# Nanobody design against ADP-ribosyl-(dinitrogen reductase) hydrolase

Target, ADP-ribosyl-(dinitrogen reductase) hydrolase from Gammaproteobacteria, possibly a single domain: MGLKCSPQVKQKLAQRHGVSLEEVQECIANRTGKFLEDMREDHKSDPPTQWFIAETDSGRQLKIVFILKDGDVVVKTAYVPNEDEKRIYIKYA

Starting nanobody, numbered sequentially along the chain: EVQLQASGGGLVQAGGSLRLSCAASGSNFTILASAWYRQSPGKERELVAKSFAGITKYADSVKGRFTISNDAAKNTVDLQMNSLKPEDTAVYYCNADVQRRIGSYYGLPDVWGQGTQVTVSS

The predicted pose of the binder on its target:
Amino acid sequence: MGLKCSPQVKQKLAQRHGVSLEEVQECIANRTGKFLEDMREDHKSDPPTQWFIAETDSGRQLKIVFILKDGDVVVKTAYVPNEDEKRIYIKYA
Amino acid sequence: EVQLQASGGGLVQAGGSLRLSCAASGSNFTILASAWYRQSPGKERELVAKSFAGITKYADSVKGRFTISNDAAKNTVDLQMNSLKPEDTAVYYCNADVQRRIGSYYGLPDVWGQGTQVTVSS
């Protein structure tokens, strides 16, 4: 099981969110909470998307969104979570 | 239901090696993330090694000596322990976060195995 991130997603992370793949990898390494499933009606998928919130090595808090596909973790997006997302994660994760 | 079973513990002399294995069983699951913890008498359980998406992290006390690895075909999570020290004596526990194909509910991400005793003699 490895980490996959398409060139298109990598570009989106950098351009739209100011997030590097290195920061995603740091959040993966630093994760202490659980995984949550995206239950929003307009974001349902097969396989389902999952997410977590963790910190980079510098303390930057990011939400990492991924799917499991063909035995790999595929990054869908990553960004600084809003206060609602942080609250949901603390409550349920 | 997913269950974990840890094995491979035992008595070994300092400087020796052991390989712990954690076998996952059940139906319609995938291991997302895995970890090994250990607990000595009178101490709190501490993280030894963890792995998610091929990214690993180790406790400072075991870096360079222990290696966590996964075998997706066998549904096992292994901990190779080299250059063992008496301070590594503990009960070792495996832990895994799983995704089920039918879905998962909020707030139940992980499963724990029973511990396996590792004793390192001087």

All structures and binding effects here are computed predictions, not laboratory measurements.

1. The first candidate carries K57I in CDR2 and Q99V in CDR3. Lys57 hydrogen bonds to target Asn30, and Gln99 rests against target Leu68. Predicted affinity is essentially unchanged, so the starting nanobody remains the best design so far. Ile57 trades the hydrogen bond for packing on target Ala29, while Val99 still reaches Leu68. Nonpolar contact may make up for the lost bond.

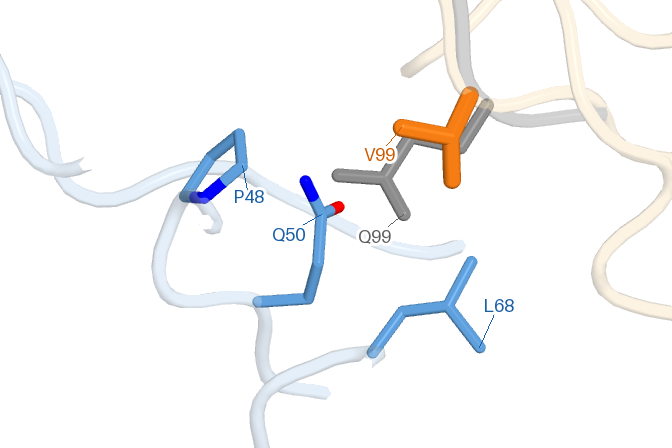
Q99V beside target Pro48, Gln50 and Leu68, with the old side chain in gray, the new one in orange and target residues in blue. Only one of the repeated predictions is pictured each time, with dashes for its possible hydrogen bonds; some don't hold up in repeat predictions, and the text doesn't count them.

2. A53M and G54L enlarge two small CDR2 residues. Ala53 packs against target Leu3 and Val73 and forms a backbone hydrogen bond with Leu3, while Gly54 forms one with target Met1. The predicted effect is strongly negative. No reliable binding pose emerges, possibly because larger side chains cannot fit where the two backbones run so close.

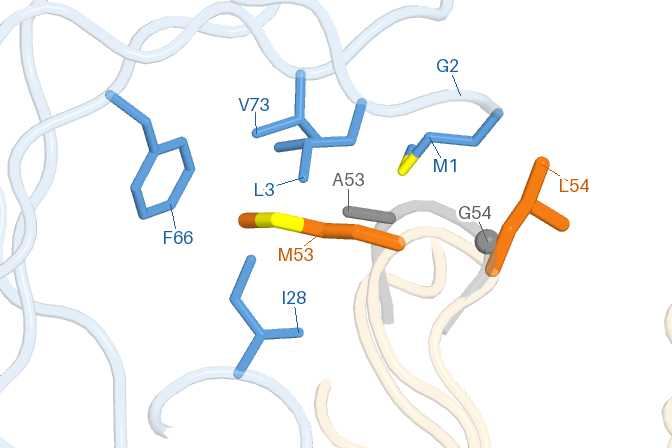
A53M and G54L with target Met1, Gly2, Leu3 and Val73.

3. F52E and I55V alter two hydrophobic CDR2 residues. The binder's Phe52 lies against target Ile28, Phe35, Phe52, Phe66 and Val73, and Ile55 covers target Gln25, Ile28 and Ala29. The pair is predicted to impair binding severely, and the nanobody cannot be placed with confidence. Burying a carboxylate among nonpolar side chains is probably costly, though the shorter valine may contribute too.

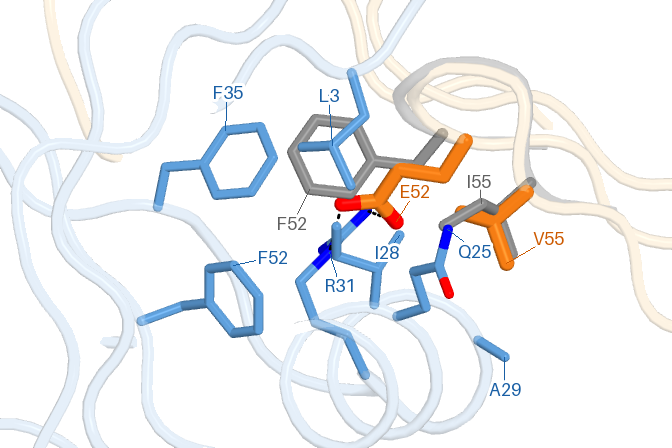
F52E and I55V near target Ile28, Ala29, Phe35 and Phe52.

4. This candidate combines A53N, at the contact with target Leu3 and Val73, and Q99Y, at the contact with target Leu68. Predicted affinity decreases sharply. The complex has no dependable pose to inspect. Asparagine may be too large and polar for the alanine's place, but the bulky tyrosine could also be responsible.

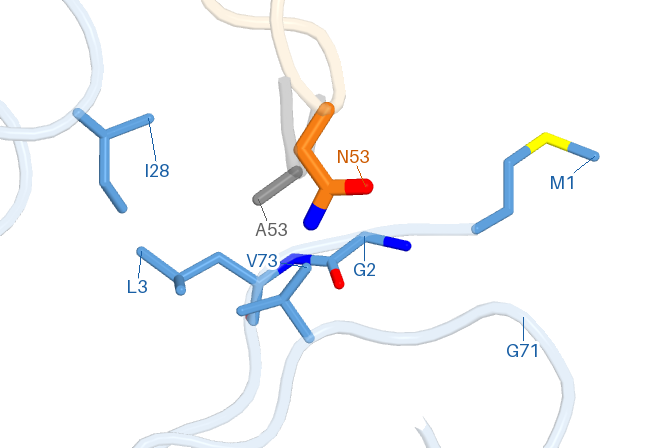
A53N among target Gly2, Leu3, Ile28 and Val73.

5. F52M replaces the ring in the hydrophobic patch around target Phe35 and Phe66, and D110N neutralizes a CDR3 residue with no stable target contact. The candidate is predicted to improve binding and becomes the best design so far. Met52 keeps target Ile28, Phe35, Phe66 and Val73 but no longer reaches the target's Phe52. Asn110 grazes target Lys34, and binder Ala53 gains target Gly2. Flexible methionine may fit the patch more comfortably, although the two substitutions cannot be separated.

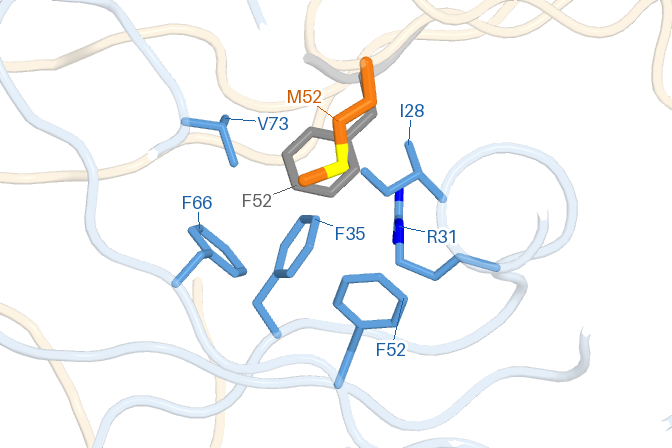
F52M with target Ile28, Phe35, Phe52, Phe66 and Val73.

6. L32H changes a CDR1 leucine that lies on target Phe35 and Phe66, while I55V shortens the residue covering target Gln25, Ile28 and Ala29. Together they are predicted to be very harmful. Val55 retains all three partners, but His32 contacts target Met1 and Leu68 instead of the two rings. Binder Met52 also loses Phe66, and binder Thr30 loses Leu68. This points toward a poor fit of polar histidine, without clearing the valine.

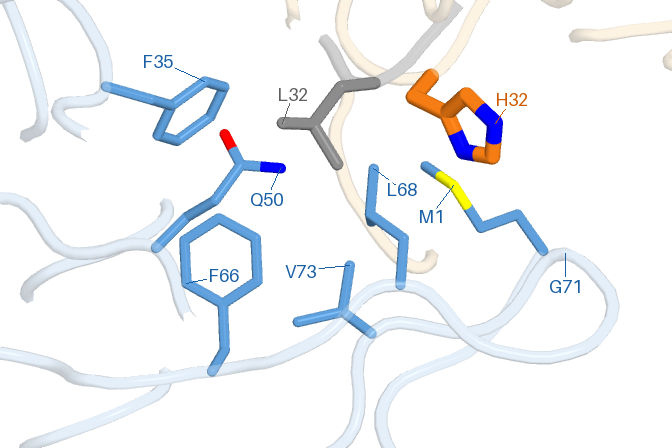
L32H near target Met1, Phe35, Phe66 and Leu68.

7. K57L removes the side chain that hydrogen bonds to target Asn30, and S104R changes a CDR3 serine that only brushes target Glu37. The pair is predicted to be harmless but no help, and is not kept. Leu57 lightly touches target Ala29, Arg104 finds no lasting partner, and binder Arg101 gains a salt bridge to target Asp46. The Asn30 bond again appears dispensable.

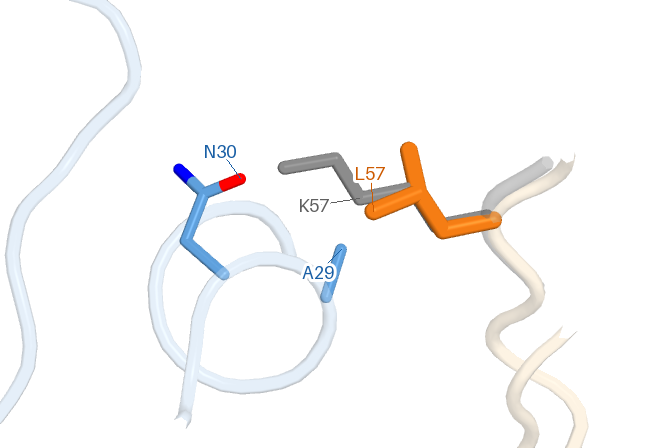
K57L next to target Ala29 and Asn30.

8. A53N and Q99Y return, now in the design containing Met52 and Asn110. Here Ala53 sits against target Gly2, Leu3 and Val73, and Gln99 against target Leu68. The predicted effect is again strongly negative, with no credible pose. The changed background evidently does not relieve the problem, which could still lie at either position.

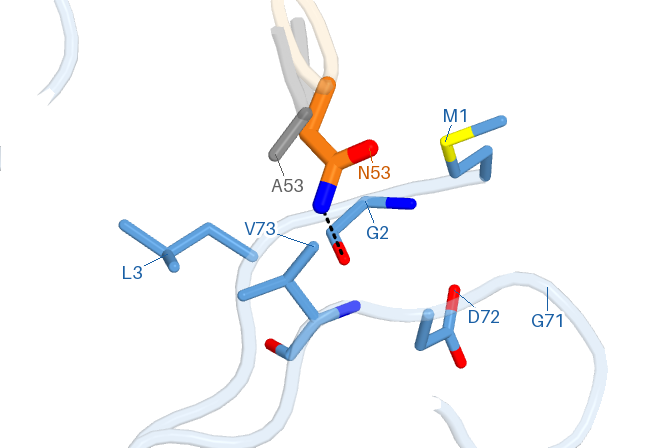
A53N with target Gly2, Leu3, Asp72 and Val73.

9. L32R puts a charge at the contact with target Phe35 and Phe66. It comes with L108I in CDR3, where leucine packs on target Phe35, Glu37 and Gln50 and makes a backbone hydrogen bond to Phe35. Predicted affinity decreases greatly. Arg32 touches only target Leu68, which binder Thr30 and Gln99 both lose. Ile108 contacts Phe35, Gln50 and Leu68 but lacks the backbone bond. Like histidine, arginine leaves the aromatic patch, suggesting that position 32 needs a nonpolar side chain.

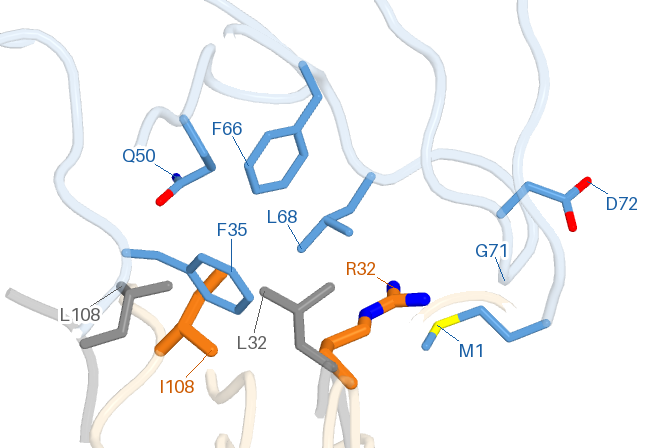
L32R and L108I with target Phe35, Gln50, Phe66 and Leu68.

10. I55Y places a ring where isoleucine covers target Gln25, Ile28 and Ala29, and S104N replaces the serine grazing target Glu37. This candidate is predicted to impair binding substantially. Tyr55 keeps all three partners, reaches target Leu3 and hydrogen bonds to Gln25, while Asn104 has no stable contact. The contacts do not explain the decline.

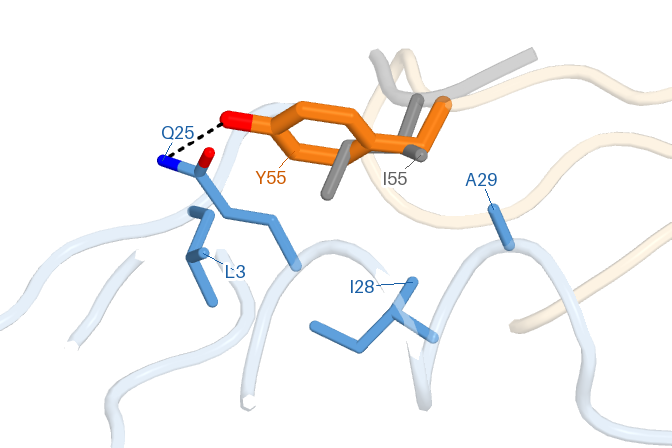
I55Y against target Leu3, Gln25, Ile28 and Ala29.

11. I31L changes a CDR1 residue in marginal contact with target Met1, and L108V shortens the leucine on target Phe35, Glu37 and Gln50. The predicted effect is neutral, and the best design so far stands. Leu31 still skims Met1, while Val108 retains only packing on Phe35. The leucine's other contacts, including its backbone hydrogen bond, seem not to be essential.

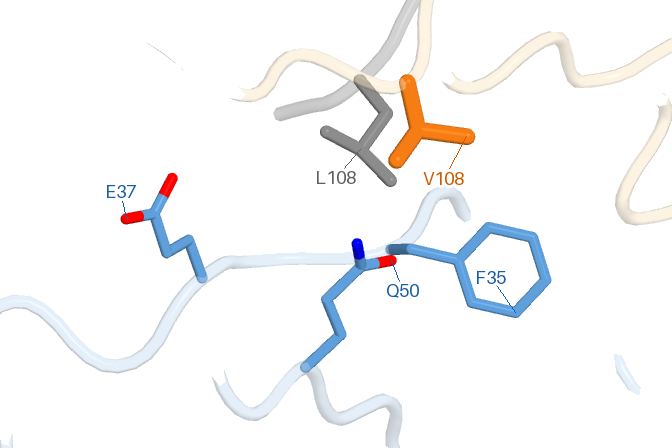
L108V beside target Phe35, Glu37 and Gln50.

12. S34V changes a CDR1 residue with no steady target contact, and Y106F removes the hydroxyl from a CDR3 ring resting on target Tyr92. Predicted affinity increases, making this the best design so far. Val34 remains off the target, but Phe106 now lies on target Glu37 and Pro48, and binder Arg101 forms a salt bridge with target Asp46. CDR3 may be better seated this way, though valine could also help indirectly.

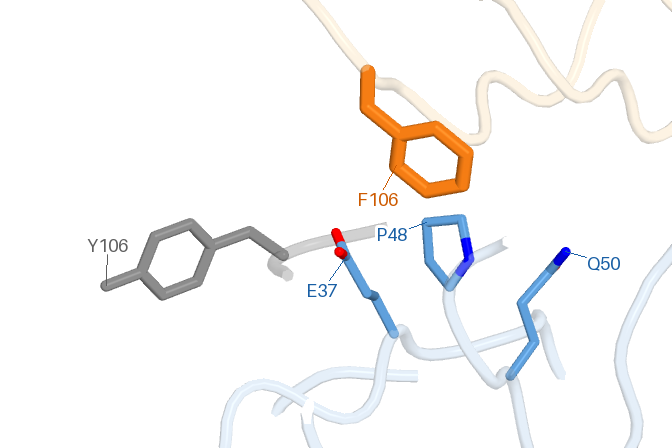
Y106F near target Glu37, Pro48 and Gln50, with the previous binder overlaid on the new pose.

13. A33P alters the CDR1 alanine on target Phe35, and T56A trims a CDR2 threonine that grazes target Ala29. The substitutions are predicted to be highly harmful, and the pose shifts. Pro33 touches Phe35 and target Leu68, but binder Leu32 loses both, and Ala56 has no stable contact. Binder Lys57 loses its bond to target Asn30, and binder Lys50 lies near the like charge of target Arg31. Proline's rigid backbone may be what displaces the loops.

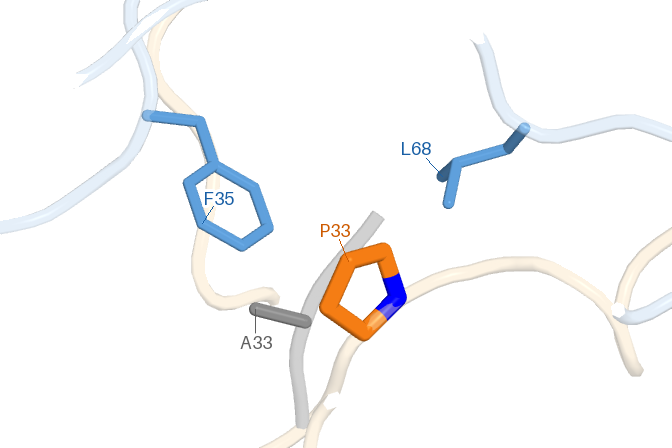
A33P with target Phe35 and Leu68, the previous binder overlaid on the new pose.

14. I31A shrinks the residue skimming target Met1, and M52L branches the side chain lying on target Ile28, Phe35, Phe66 and Val73. The result is a large decrease in predicted affinity. Ala31 still grazes Met1, but Leu52 reaches only Ile28 and Phe35. The salt bridge from binder Arg101 and a hydrogen bond from binder Gln99 to target Gln50 also disappear. Leucine may lack the reach of methionine or phenylalanine here.

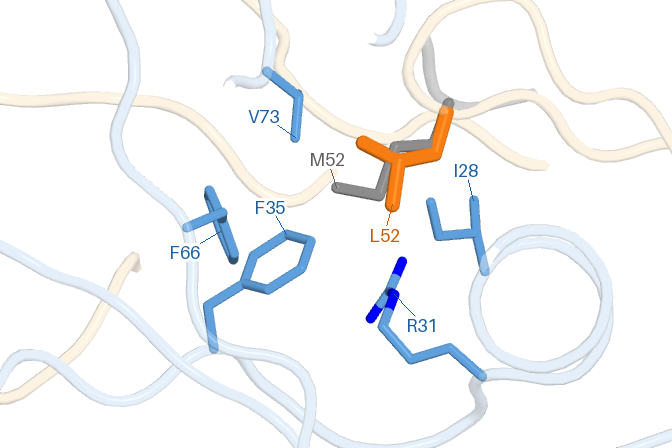
M52L with target Ile28, Phe35, Phe66 and Val73.

15. I55T adds a hydroxyl at the contact with target Gln25, Ile28 and Ala29. D97W replaces a CDR3 aspartate that forms a salt bridge with target Arg31 and touches target Phe35. The predicted effect is strongly negative. Thr55 loses Gln25, and Trp97 packs on target Lys34 and Phe35 without the charge pairing. Binder Arg101 also loses its bridge to target Asp46. The added packing probably cannot offset these losses.

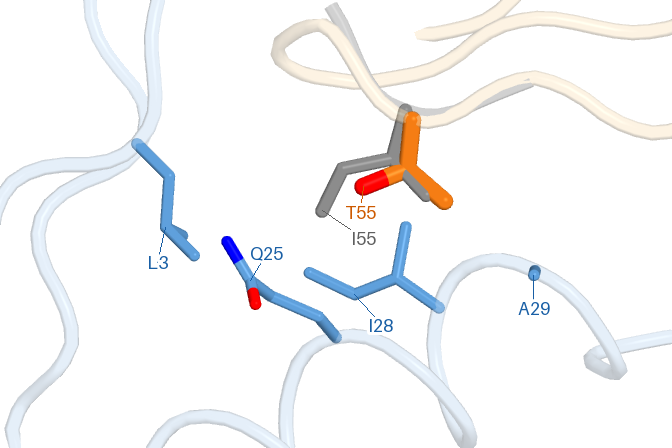
I55T near target Leu3, Gln25, Ile28 and Ala29.

16. I55R brings a charge to the same stretch of target helix, Gln25 to Ala29. Q99I replaces the glutamine that touches target Leu68 and now hydrogen bonds to target Gln50. The pair is predicted to impair binding severely, leaving no trustworthy pose. Since valine was tolerated at position 99 earlier, the long, charged arginine is the likelier cause.

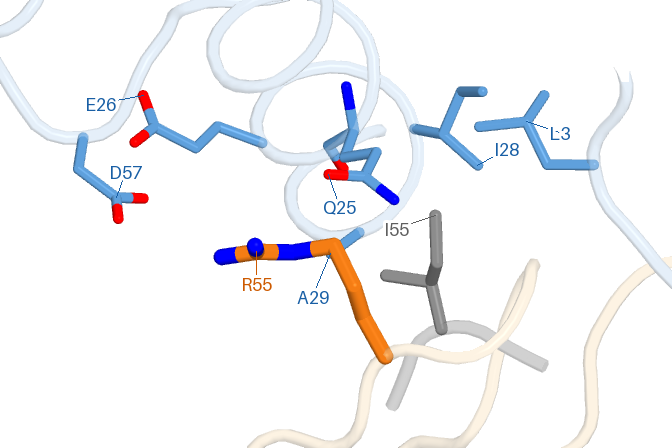
I55R with target Gln25, Glu26, Ile28 and Ala29.

17. F106W enlarges the ring on target Glu37 and Pro48, while L108T puts a small polar residue where leucine touches target Phe35, Leu36, Glu37 and Gln50. The combination is predicted to be helpful and becomes the best design so far. Trp106 spreads over target Asp46, Pro47 and Pro48 and hydrogen bonds to Asp46. Thr108 keeps Phe35 and hydrogen bonds to Gln50. Both pair packing with a polar bond, which plausibly suits this partly polar surface.

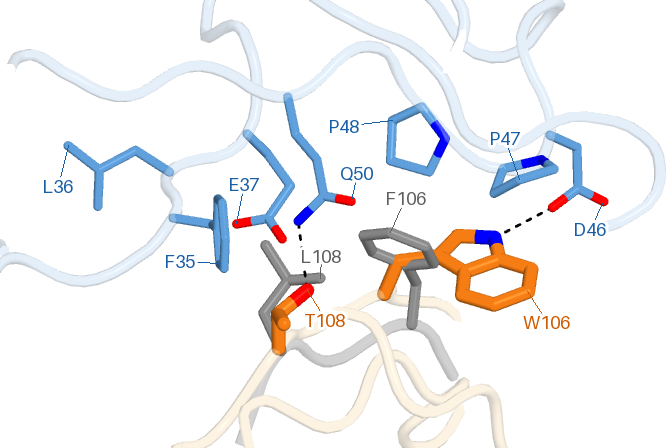
F106W and L108T with target Phe35, Asp46, Pro47, Pro48 and Gln50.

18. W106Y reduces the ring on target Asp46, Pro47 and Pro48, and T108G removes the side chain touching target Phe35 and Gln50. Predicted affinity decreases steeply. Tyr106 preserves the Asp46 hydrogen bond and both proline contacts, whereas Gly108 has no lasting contact. Losing the side chain at 108, and perhaps loosening the loop, is the more likely explanation.

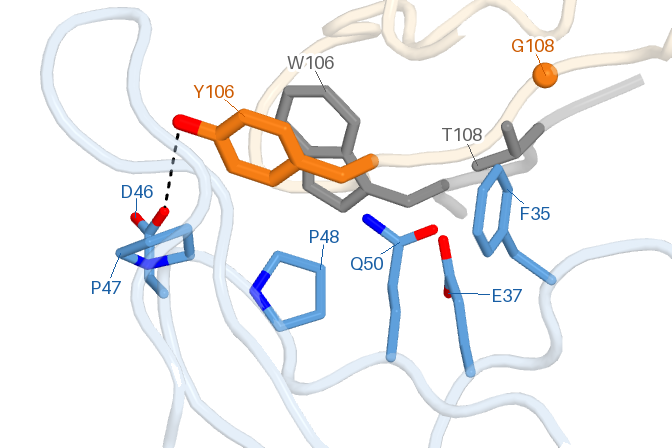
W106Y and T108G with target Phe35, Asp46, Pro47, Pro48 and Gln50.

19. K57Q neutralizes the lysine bonded to target Asn30, and W106L replaces the ring covering target Asp46, Pro47 and Pro48. The predicted effect is negative. Gln57 keeps the Asn30 hydrogen bond, but Leu106 touches only Pro48. Because position 57 accepted other residues, the loss of tryptophan's broad face and hydrogen bond probably matters more.

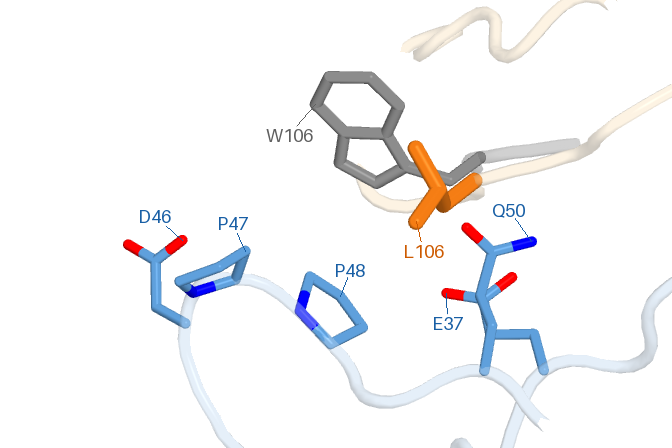
W106L near target Asp46, Pro47 and Pro48.

The best design overall is candidate 17, which differs from the start by S34V, F52M, Y106W, L108T and D110N. It has a confidently modelled interface and is predicted to bind far better than the starting nanobody.

Final sequence: EVQLQASGGGLVQAGGSLRLSCAASGSNFTILAVAWYRQSPGKERELVAKSMAGITKYADSVKGRFTISNDAAKNTVDLQMNSLKPEDTAVYYCNADVQRRIGSYWGTPNVWGQGTQVTVSS

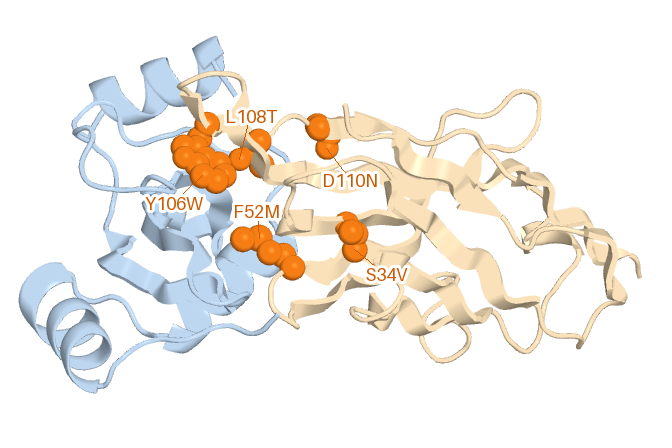
The final complex, with the target in pale blue, the binder in pale orange and side chains that differ from the start as orange spheres.

The predictions favor a binder that covers the target's hydrophobic surface of Ile28, Phe35, Phe66, Leu68 and Val73 with closely fitting nonpolar side chains: leucine at 32, alanine at 33 and methionine at 52. They also favor keeping small Ala53 and Gly54 beside the target's N-terminus, and Ile55 on the helix around target Ile28.

Around that core, the favored CDR3 pairs Asp97 with target Arg31 and Arg101 with target Asp46. It lays Trp106 over target Asp46, Pro47 and Pro48, and uses Gln99 and Thr108 to hydrogen bond to target Gln50. Binder position 57 appears comparatively tolerant.

The predictions argue against polar or charged residues at binder positions 32 and 52, leucine at 52 or 106, proline at 33, bulk at 53, 54 or 97, glycine at 108 and every replacement tried for Ile55. Because substitutions always came in pairs, these preferences for single positions remain inferences.